Interviewer: A phenylalanine on a helix of the target, a bacterial BrnT family toxin, lies against CDR2 of the starting nanobody.

The target sequence is: MAKARFEWDSKKDQENQRKHGVSFAKAQFAFADPDRVIAEDFSHSSSERRYYCFGWVEGGVMTVRFTYRDDLIRIFGAGYWRKGKETYERERPIHGRTSRKAEGRS

The nanobody starts as: EVQLVESGGGLVQPGRSLTLSCAASGFTISDYIMGWYRQAPGKQRELVAAIVDDYTQYADSVKGRFTISRDNAKNSIYLQMNSLRPEDTALYYCAAPINLIIPSYYWGQGTQVTVSS

Predicted structure:
């Protein structure tokens, strides 16, 4: 009955666990990292835009591949990859230092 | 309207325990990632523990000492903090990421935890 703002194909989740040792349920936590870095994957030509989330999950920087539509995140890949860790480390200090949200004024 | 109200903080001696509570209104917590975050003076805000569905995650510094839990009937989350250390001193926030793409959170006002002898 719990409906997260996430969804995924269960077969892709099982394959990701087998190939990369990471479940999509675990990948959701990358979005809980306040220092997460979101990037669009412009190299794909499709009807749906694809994104990366680089976020800290269980002792490391996880790369999460997702699409986004109508306030739903569809995860289709996840893993602990060096390039994603490098991107997170490069971008994080700027993101964390300059982030001021209008809803935080109280 | 969304509100998050933290409570349960205080001044305690090292090695003691505290339980933090966060009551949410204006949304159903079981539909979201919910988390406890903390910010110590001069440091960046960090994730302490998070929960979604039946899954939990903890910062390495608190694993084995802290436990996040959720009570859907009360629309609340909790943080049981055991074996408290001075480095756990911080303002603790309950939060839900409302827009997972554009960084926009609902934050509570925070509850202070101070661990000192």
């Amino acid at each position: 009955m719990a409906k997260a703002r996430f969804e995924w194909d269960s077969k892709k989740d099982q394959e990701n666990q087998r190939k990369h040792g990471v479940s999509f349920a675990k990948a959701q936590f990358a979005f809980a990292d306040p220092d997460r870095v979101i990037a669009e994957d412009f190299s794909h030509s499709s009807s749906e835009r694809r994104y990366y989330c680089f976020g800290w999950v269980e002792g490391g920087v996880m790369t999460v591949r997702f699409t986004y539509r109508d306030d739903l995140i569809r995860i289709f890949g996840a893993g602990y990859w060096r390039k994603g860790k490098e991107t997170y480390e490069r971008e994080r200090p700027i993101h964390g230092r300059t982030s001021r949200k209008a809803e935080g004024r109280s | 309207e969304v509100q998050l109200v933290e409570s349960g903080g205080g001044l305690v001696q090292p090695g003691r325990s505290l339980t933090l509570s966060c009551a949410a209104s204006g949304f159903t917590i079981s539909d979201y990632i919910m988390g406890w975050y903390r910010q110590a003076p001069g440091k960046q805000r960090e994730l302490v523990a998070a929960i979604v569905d039946d899954y939990t995650q903890y910062a390495d510094s608190v694993k084995g000492r802290f436990t996040i839990s959720r009570d859907n009937a009360k629309n609340s989350i909790y943080l049981q903090m055991n074996s408290l250390r001075p480095e756990d001193t911080a303002l603790y926030y309950c939060a839900a990421p409302i827009n997972l793409i554009i960084p926009s959170y609902y934050w509570g006002q925070g509850t202070q935890v101070t661990v000192s002898s």

How should we read the variants?

Designer: All structures and effects on binding are computed rather than measured, so they may be mistaken. Each variant is compared with the template, the best design so far. Numbering is sequential along each chain and follows no antibody scheme.

Interviewer: What does V52H+Y105F do? Binder V52 rests against that phenylalanine, target F29, and its neighbour Q28. In CDR3, Y105 touches target P34 and hydrogen-bonds to R36 and the A32 backbone.

Designer: The pair is predicted to be neutral, so the template stays. H52 reaches target A4 and F6 and hydrogen-bonds to Q28, while F105, lacking the hydroxyl, loses both of tyrosine's bonds. A gain may be offsetting a loss.

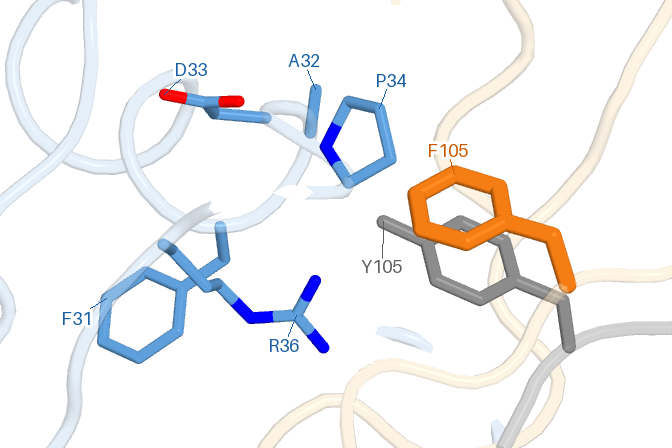
Y105F near target A32, P34 and R36, with the old side chain gray, the new one orange and target residues blue. Dashes in these pictures mark polar contacts in a single prediction; the text goes by what most predictions agree on, which may be fewer bonds.

Interviewer: And I51P+I102V? I51 in CDR2 only grazes target F29, and I102 in CDR3 has no consistent partner.

Designer: That is predicted to be strongly deleterious, with no reliable binding pose. Neither residue has much contact to lose, so proline may be distorting the strand leading into CDR2, though its effect is not isolated.

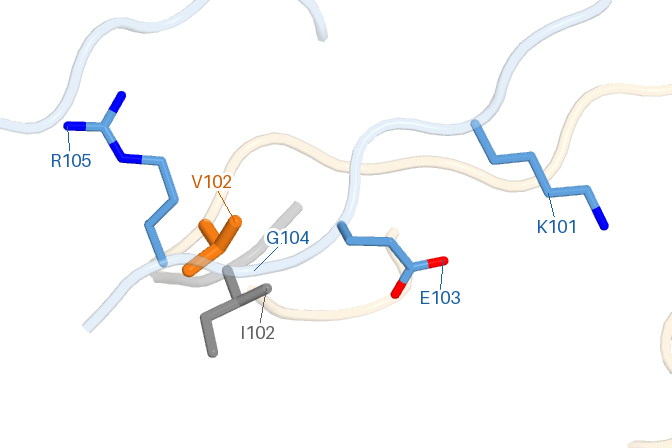
I102V with target K101, E103, G104 and R105.

Interviewer: What about T56I, at another CDR2 residue that brushes target F29?

Designer: The prediction is neutral. Isoleucine makes the same marginal contact, so its extra hydrophobic surface probably goes unused.

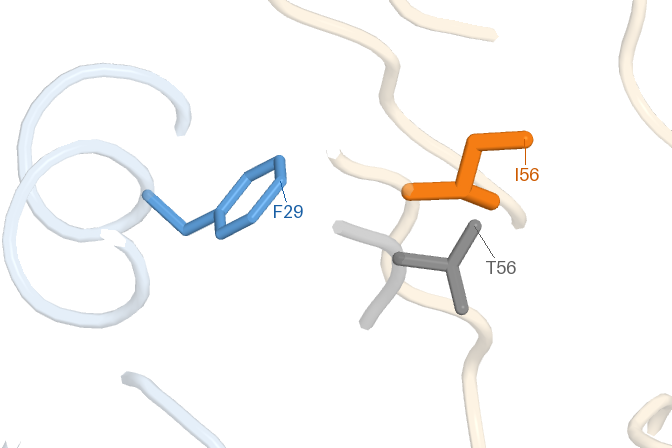
T56I beside target F29.

Interviewer: V52P+Y55R replaces the valine against target Q28 and F29 and the tyrosine against A25 and F29. How does it fare?

Designer: It is predicted to be severely deleterious, and no dependable complex emerges. Proline may strain CDR2, or arginine may suit this nonpolar patch poorly.

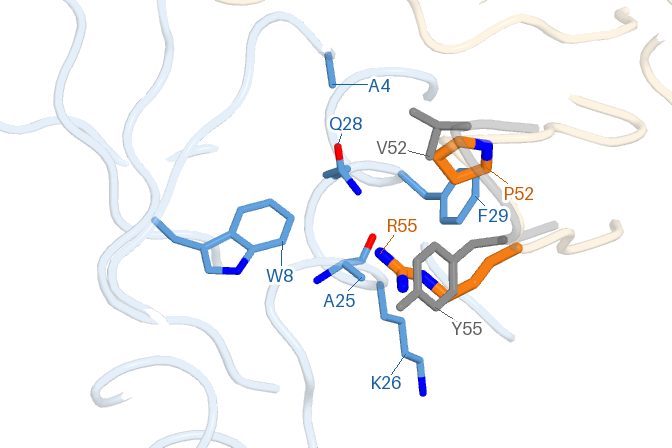
V52P+Y55R laid onto the template's pose, near target A25, Q28 and F29.

Interviewer: What happens with V52F+Y55T, at the same two positions?

Designer: This pair is predicted to be beneficial and becomes the template. F52 keeps target Q28 and F29 and adds A4 and F6, while T55 meets A25, K26 and F29. The new ring plausibly fills space between the target's phenylalanines, with threonine making room. Histidine reaches the same residues in a neutral variant, so reach alone may not suffice, and neither substitution can take sole credit.

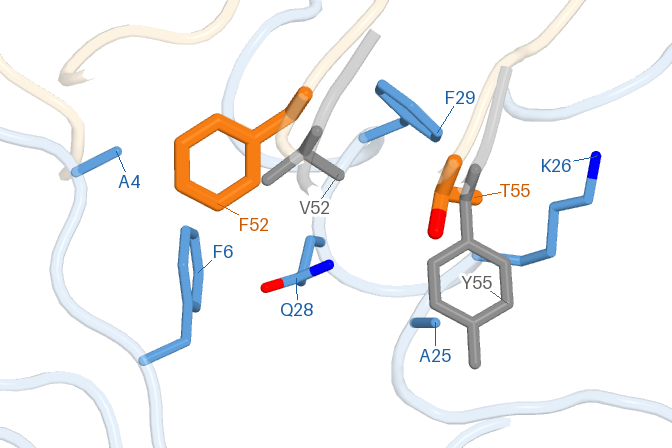
V52F+Y55T among target A4, F6, A25, K26, Q28 and F29.

Interviewer: How about Q57V+I98V? Binder Q57 touches target F29 and V57 and hydrogen-bonds to the E58 backbone. In CDR3, I98 contacts target M1 and pairs backbones with A2.

Designer: The combination is predicted to be beneficial, and both substitutions carry forward. Binder V57 lies against target K26, F29 and E58, while V98 keeps the A2 bond. The binder also gains hydrogen bonds from its Y58 backbone to target E58 and from Y105 to target R36. A shorter residue at 57 may let CDR2 settle closer, although I98V could contribute.

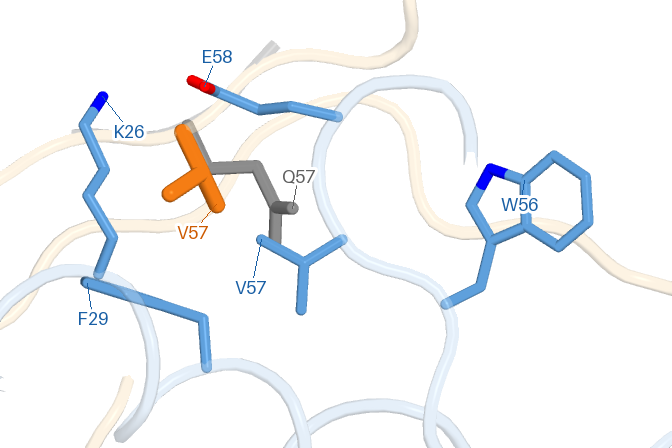
Q57V near target K26, F29, V57 and E58.

Interviewer: Consider D31A+I101Y. D31 in CDR1 forms a salt bridge with target K3 and a backbone bond with A4, while I101 in CDR3 sits on target F66 and Y68.

Designer: The predicted effect is strongly deleterious. The pose shifts, A31 loses steady contact, Y101 trades target F66 for I38, and binder F52 leaves target A4 and F6. Tyrosine may be too bulky here, but the alanine could also be responsible.

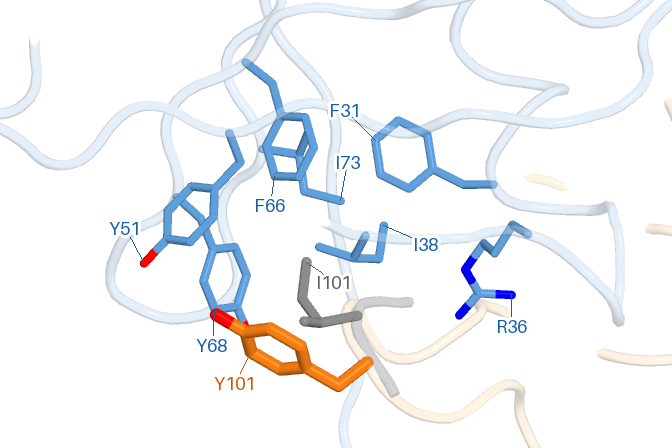
I101Y among target I38, F66 and Y68.

Interviewer: What of Y105E alone? The tyrosine lies on target P34 and bonds to R36 and the A32 backbone.

Designer: It is predicted to be highly deleterious. E105 finds no lasting partner, and the binder shifts, loosening contacts as far away as its F52. Glutamate might seem a match for target R36, but charge apparently cannot replace the ring's packing.

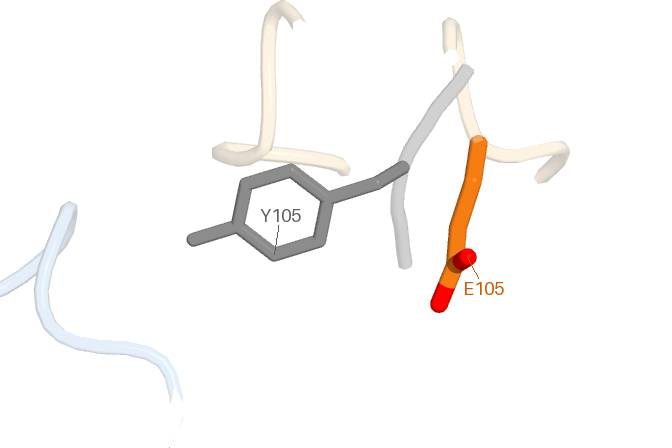
Y105E with the old binder laid onto the new pose and no target residue close enough to draw.

Interviewer: And D31Y, replacing the salt-bridge partner of target K3?

Designer: That comes out neutral in the predictions. Y31 still lies along target K3 and keeps the backbone bond to A4, suggesting that the charge is dispensable.

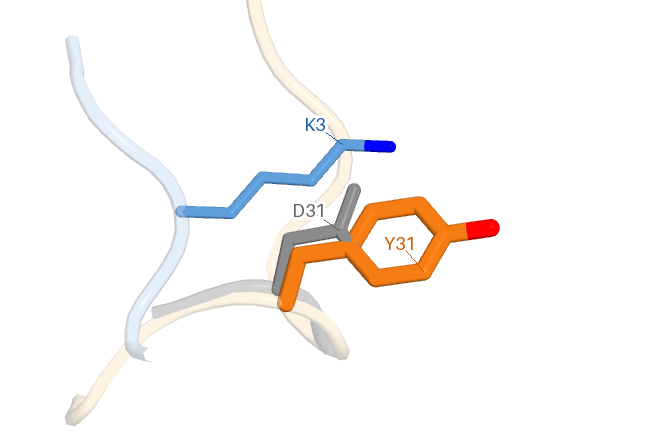
D31Y beside target K3.

Interviewer: In T55R+V57Q, the outgoing threonine touches target A25, K26 and F29, and the valine touches K26, F29 and E58. What follows?

Designer: The variant is predicted to be deleterious. Both new residues keep target F29 but lose K26, and the binder's backbone bonds from T56 to target K26 and from Y58 to target E58 disappear. The longer side chains may hold this stretch away from the target.

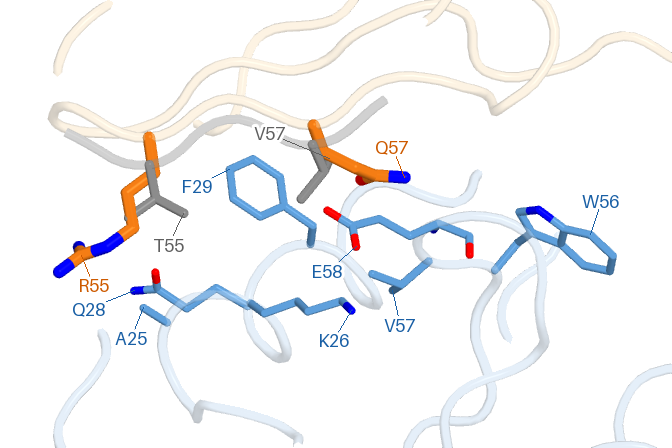
T55R+V57Q near target A25, K26, F29 and E58.

Interviewer: What about I33W+V57H? I33 in CDR1 contacts target F6 and F29, and binder V57 meets target K26, F29 and E58.

Designer: Together they are predicted to be strongly deleterious, leaving no trustworthy pose to inspect. Tryptophan could overcrowd the aromatic cluster, though histidine may share the blame.

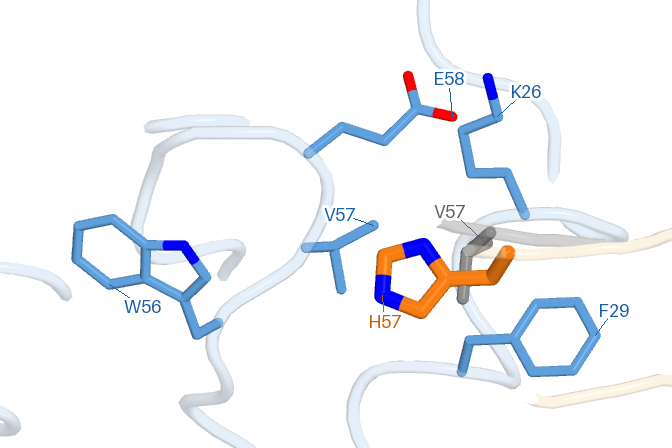
V57H with target K26, F29 and E58.

Interviewer: Take D31L+Y32I. D31 engages target K3 and A4, while Y32 covers target M1, A2 and K3 and hydrogen-bonds to the M1 backbone.

Designer: A large deleterious effect is predicted. L31 loses the salt bridge but keeps its other contacts, whereas I32 touches only target M1, without the bond. Since D31Y tolerates losing the charge, removal of Y32 is the likelier cause.

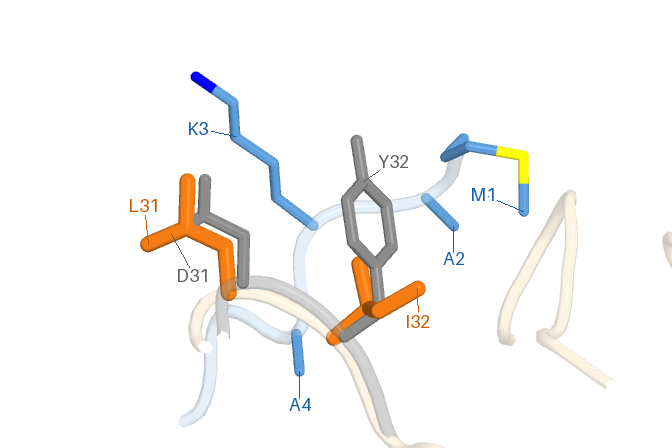
D31L+Y32I alongside target M1, A2, K3 and A4.

Interviewer: What does P97V do? This CDR3 proline hardly reaches target M1 and F31.

Designer: The substitution is predicted to be beneficial and joins the template. V97 rests on target A32, binder V98 gains target M1, and P103 gains target R36, although the backbone bonds to target A2 and E58 are lost. Valine may supply a better nonpolar fit while freeing the loop from proline's constraint.

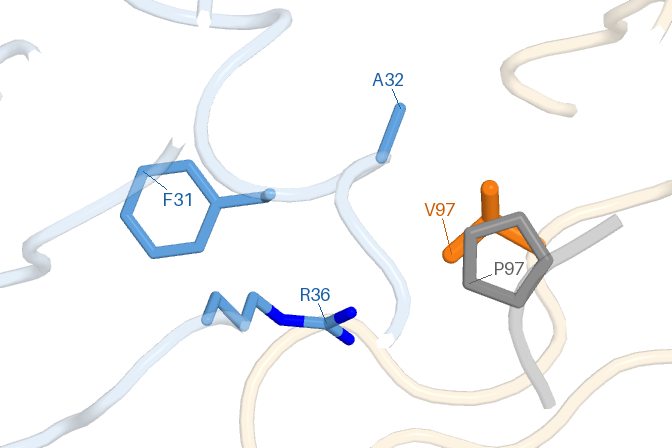
P97V near target F31, A32 and R36.

Interviewer: And T56Q, where the threonine's backbone now bonds to target K26?

Designer: It is predicted to be neutral. Q56 keeps that bond, which presumably depends little on the side chain.

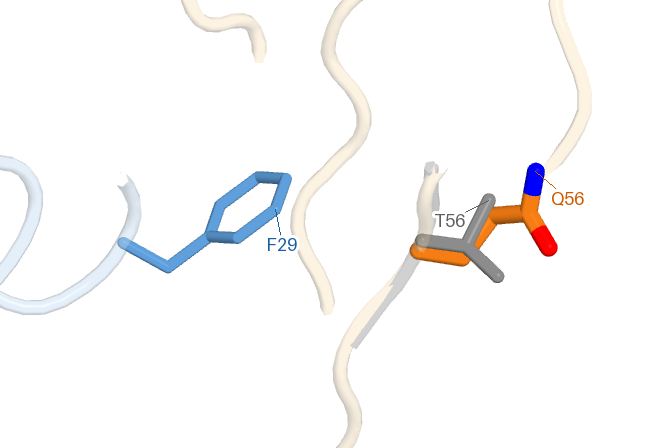
T56Q beside target F29.

Interviewer: V57T+I101L changes the valine against target K26, F29 and E58 and the isoleucine against F66 and Y68. What is the result?

Designer: Predicted binding is essentially unchanged. T57 gives up target K26 but hydrogen-bonds to E58, and L101 keeps both aromatic partners. Similar size probably makes each an adequate replacement.

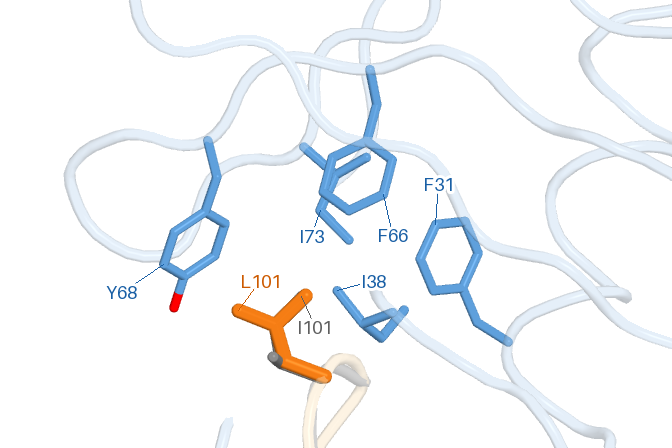
I101L among target I38, F66, Y68 and I73.

Interviewer: How about V57N+Y58E, changing that same valine and a binder tyrosine that skims target E58?

Designer: This too is predicted to be neutral. N57 retains target F29 and bonds to the target's E58 backbone. The binder's new glutamate stays peripheral, which may be why its charge matters little.

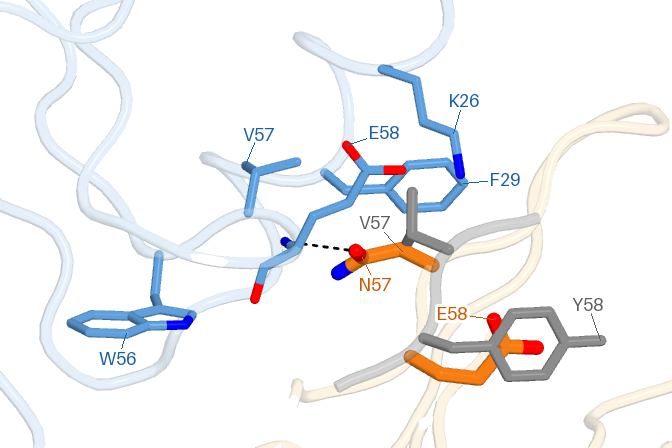
V57N+Y58E near target K26, F29 and E58.

Interviewer: And D31F+I51V? D31 pairs with target K3 and A4, and I51 grazes target F29.

Designer: Neutral is again the prediction. F31 preserves the K3 packing and A4 backbone bond, as tyrosine does, and V51 remains marginal. The contacts that matter seem to survive.

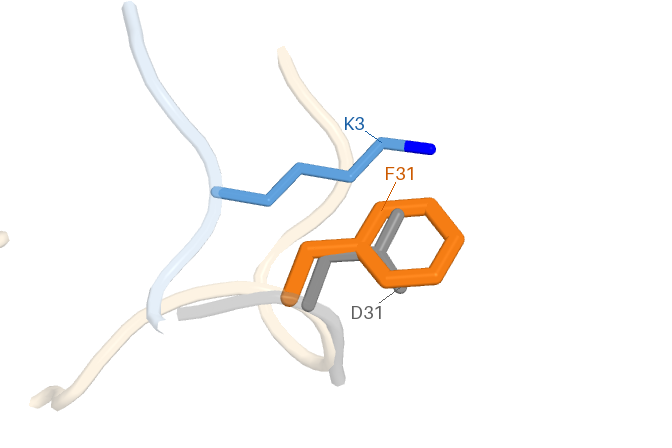
D31F beside target K3.

Interviewer: What about V57A, trimming the side chain that meets target K26, F29 and E58?

Designer: It is predicted to be neutral, so the template stands. A57 loses target K26 but keeps F29 and E58, and binder Y58 regains its backbone bond to target E58. Valine's branches therefore appear unnecessary.

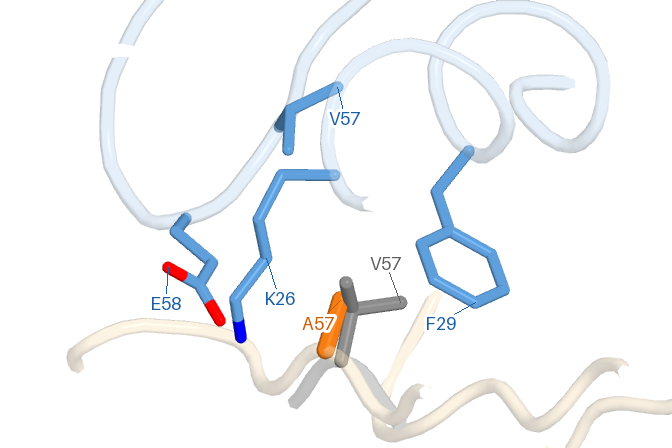
V57A near target K26, F29, V57 and E58.

Interviewer: Which design is best overall?

Designer: The one carrying V52F+Y55T+Q57V+P97V+I98V. It is predicted to be far better than the start, with a confidently modelled interface.

Its sequence is: EVQLVESGGGLVQPGRSLTLSCAASGFTISDYIMGWYRQAPGKQRELVAAIFDDTTVYADSVKGRFTISRDNAKNSIYLQMNSLRPEDTALYYCAAVVNLIIPSYYWGQGTQVTVSS

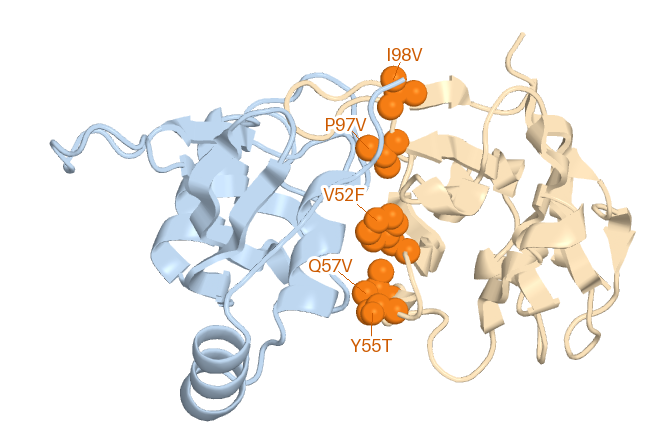
The final complex, with the target pale blue, the binder pale orange and side chains that differ from the start as orange spheres.

Interviewer: So what does this target want from a binder?

Designer: The predictions favor nonpolar packing around target F6 and F29, supplied by binder I33 and a phenylalanine at 52, with compact residues at 55 and 57. Threonine serves at 55, while valine, threonine, asparagine and alanine all appear acceptable at 57.

In CDR3, they favor valine at 97 against target A32, aliphatic residues at 100 and 101 against target F31, I73, F66 and Y68, and an aromatic ring at 105 over target P34, where tyrosine adds hydrogen bonds. In CDR1, they favor keeping Y32 against the target's N-terminus. Binder positions 31 and 56 bond through their backbones and allow more variety.

They argue directly against glutamate at 105. Proline at 51 or 52, arginine at 55, tryptophan at 33, isoleucine at 32, tyrosine at 101 and glutamine or histidine at 57 also look unfavorable, though that evidence comes only from paired substitutions.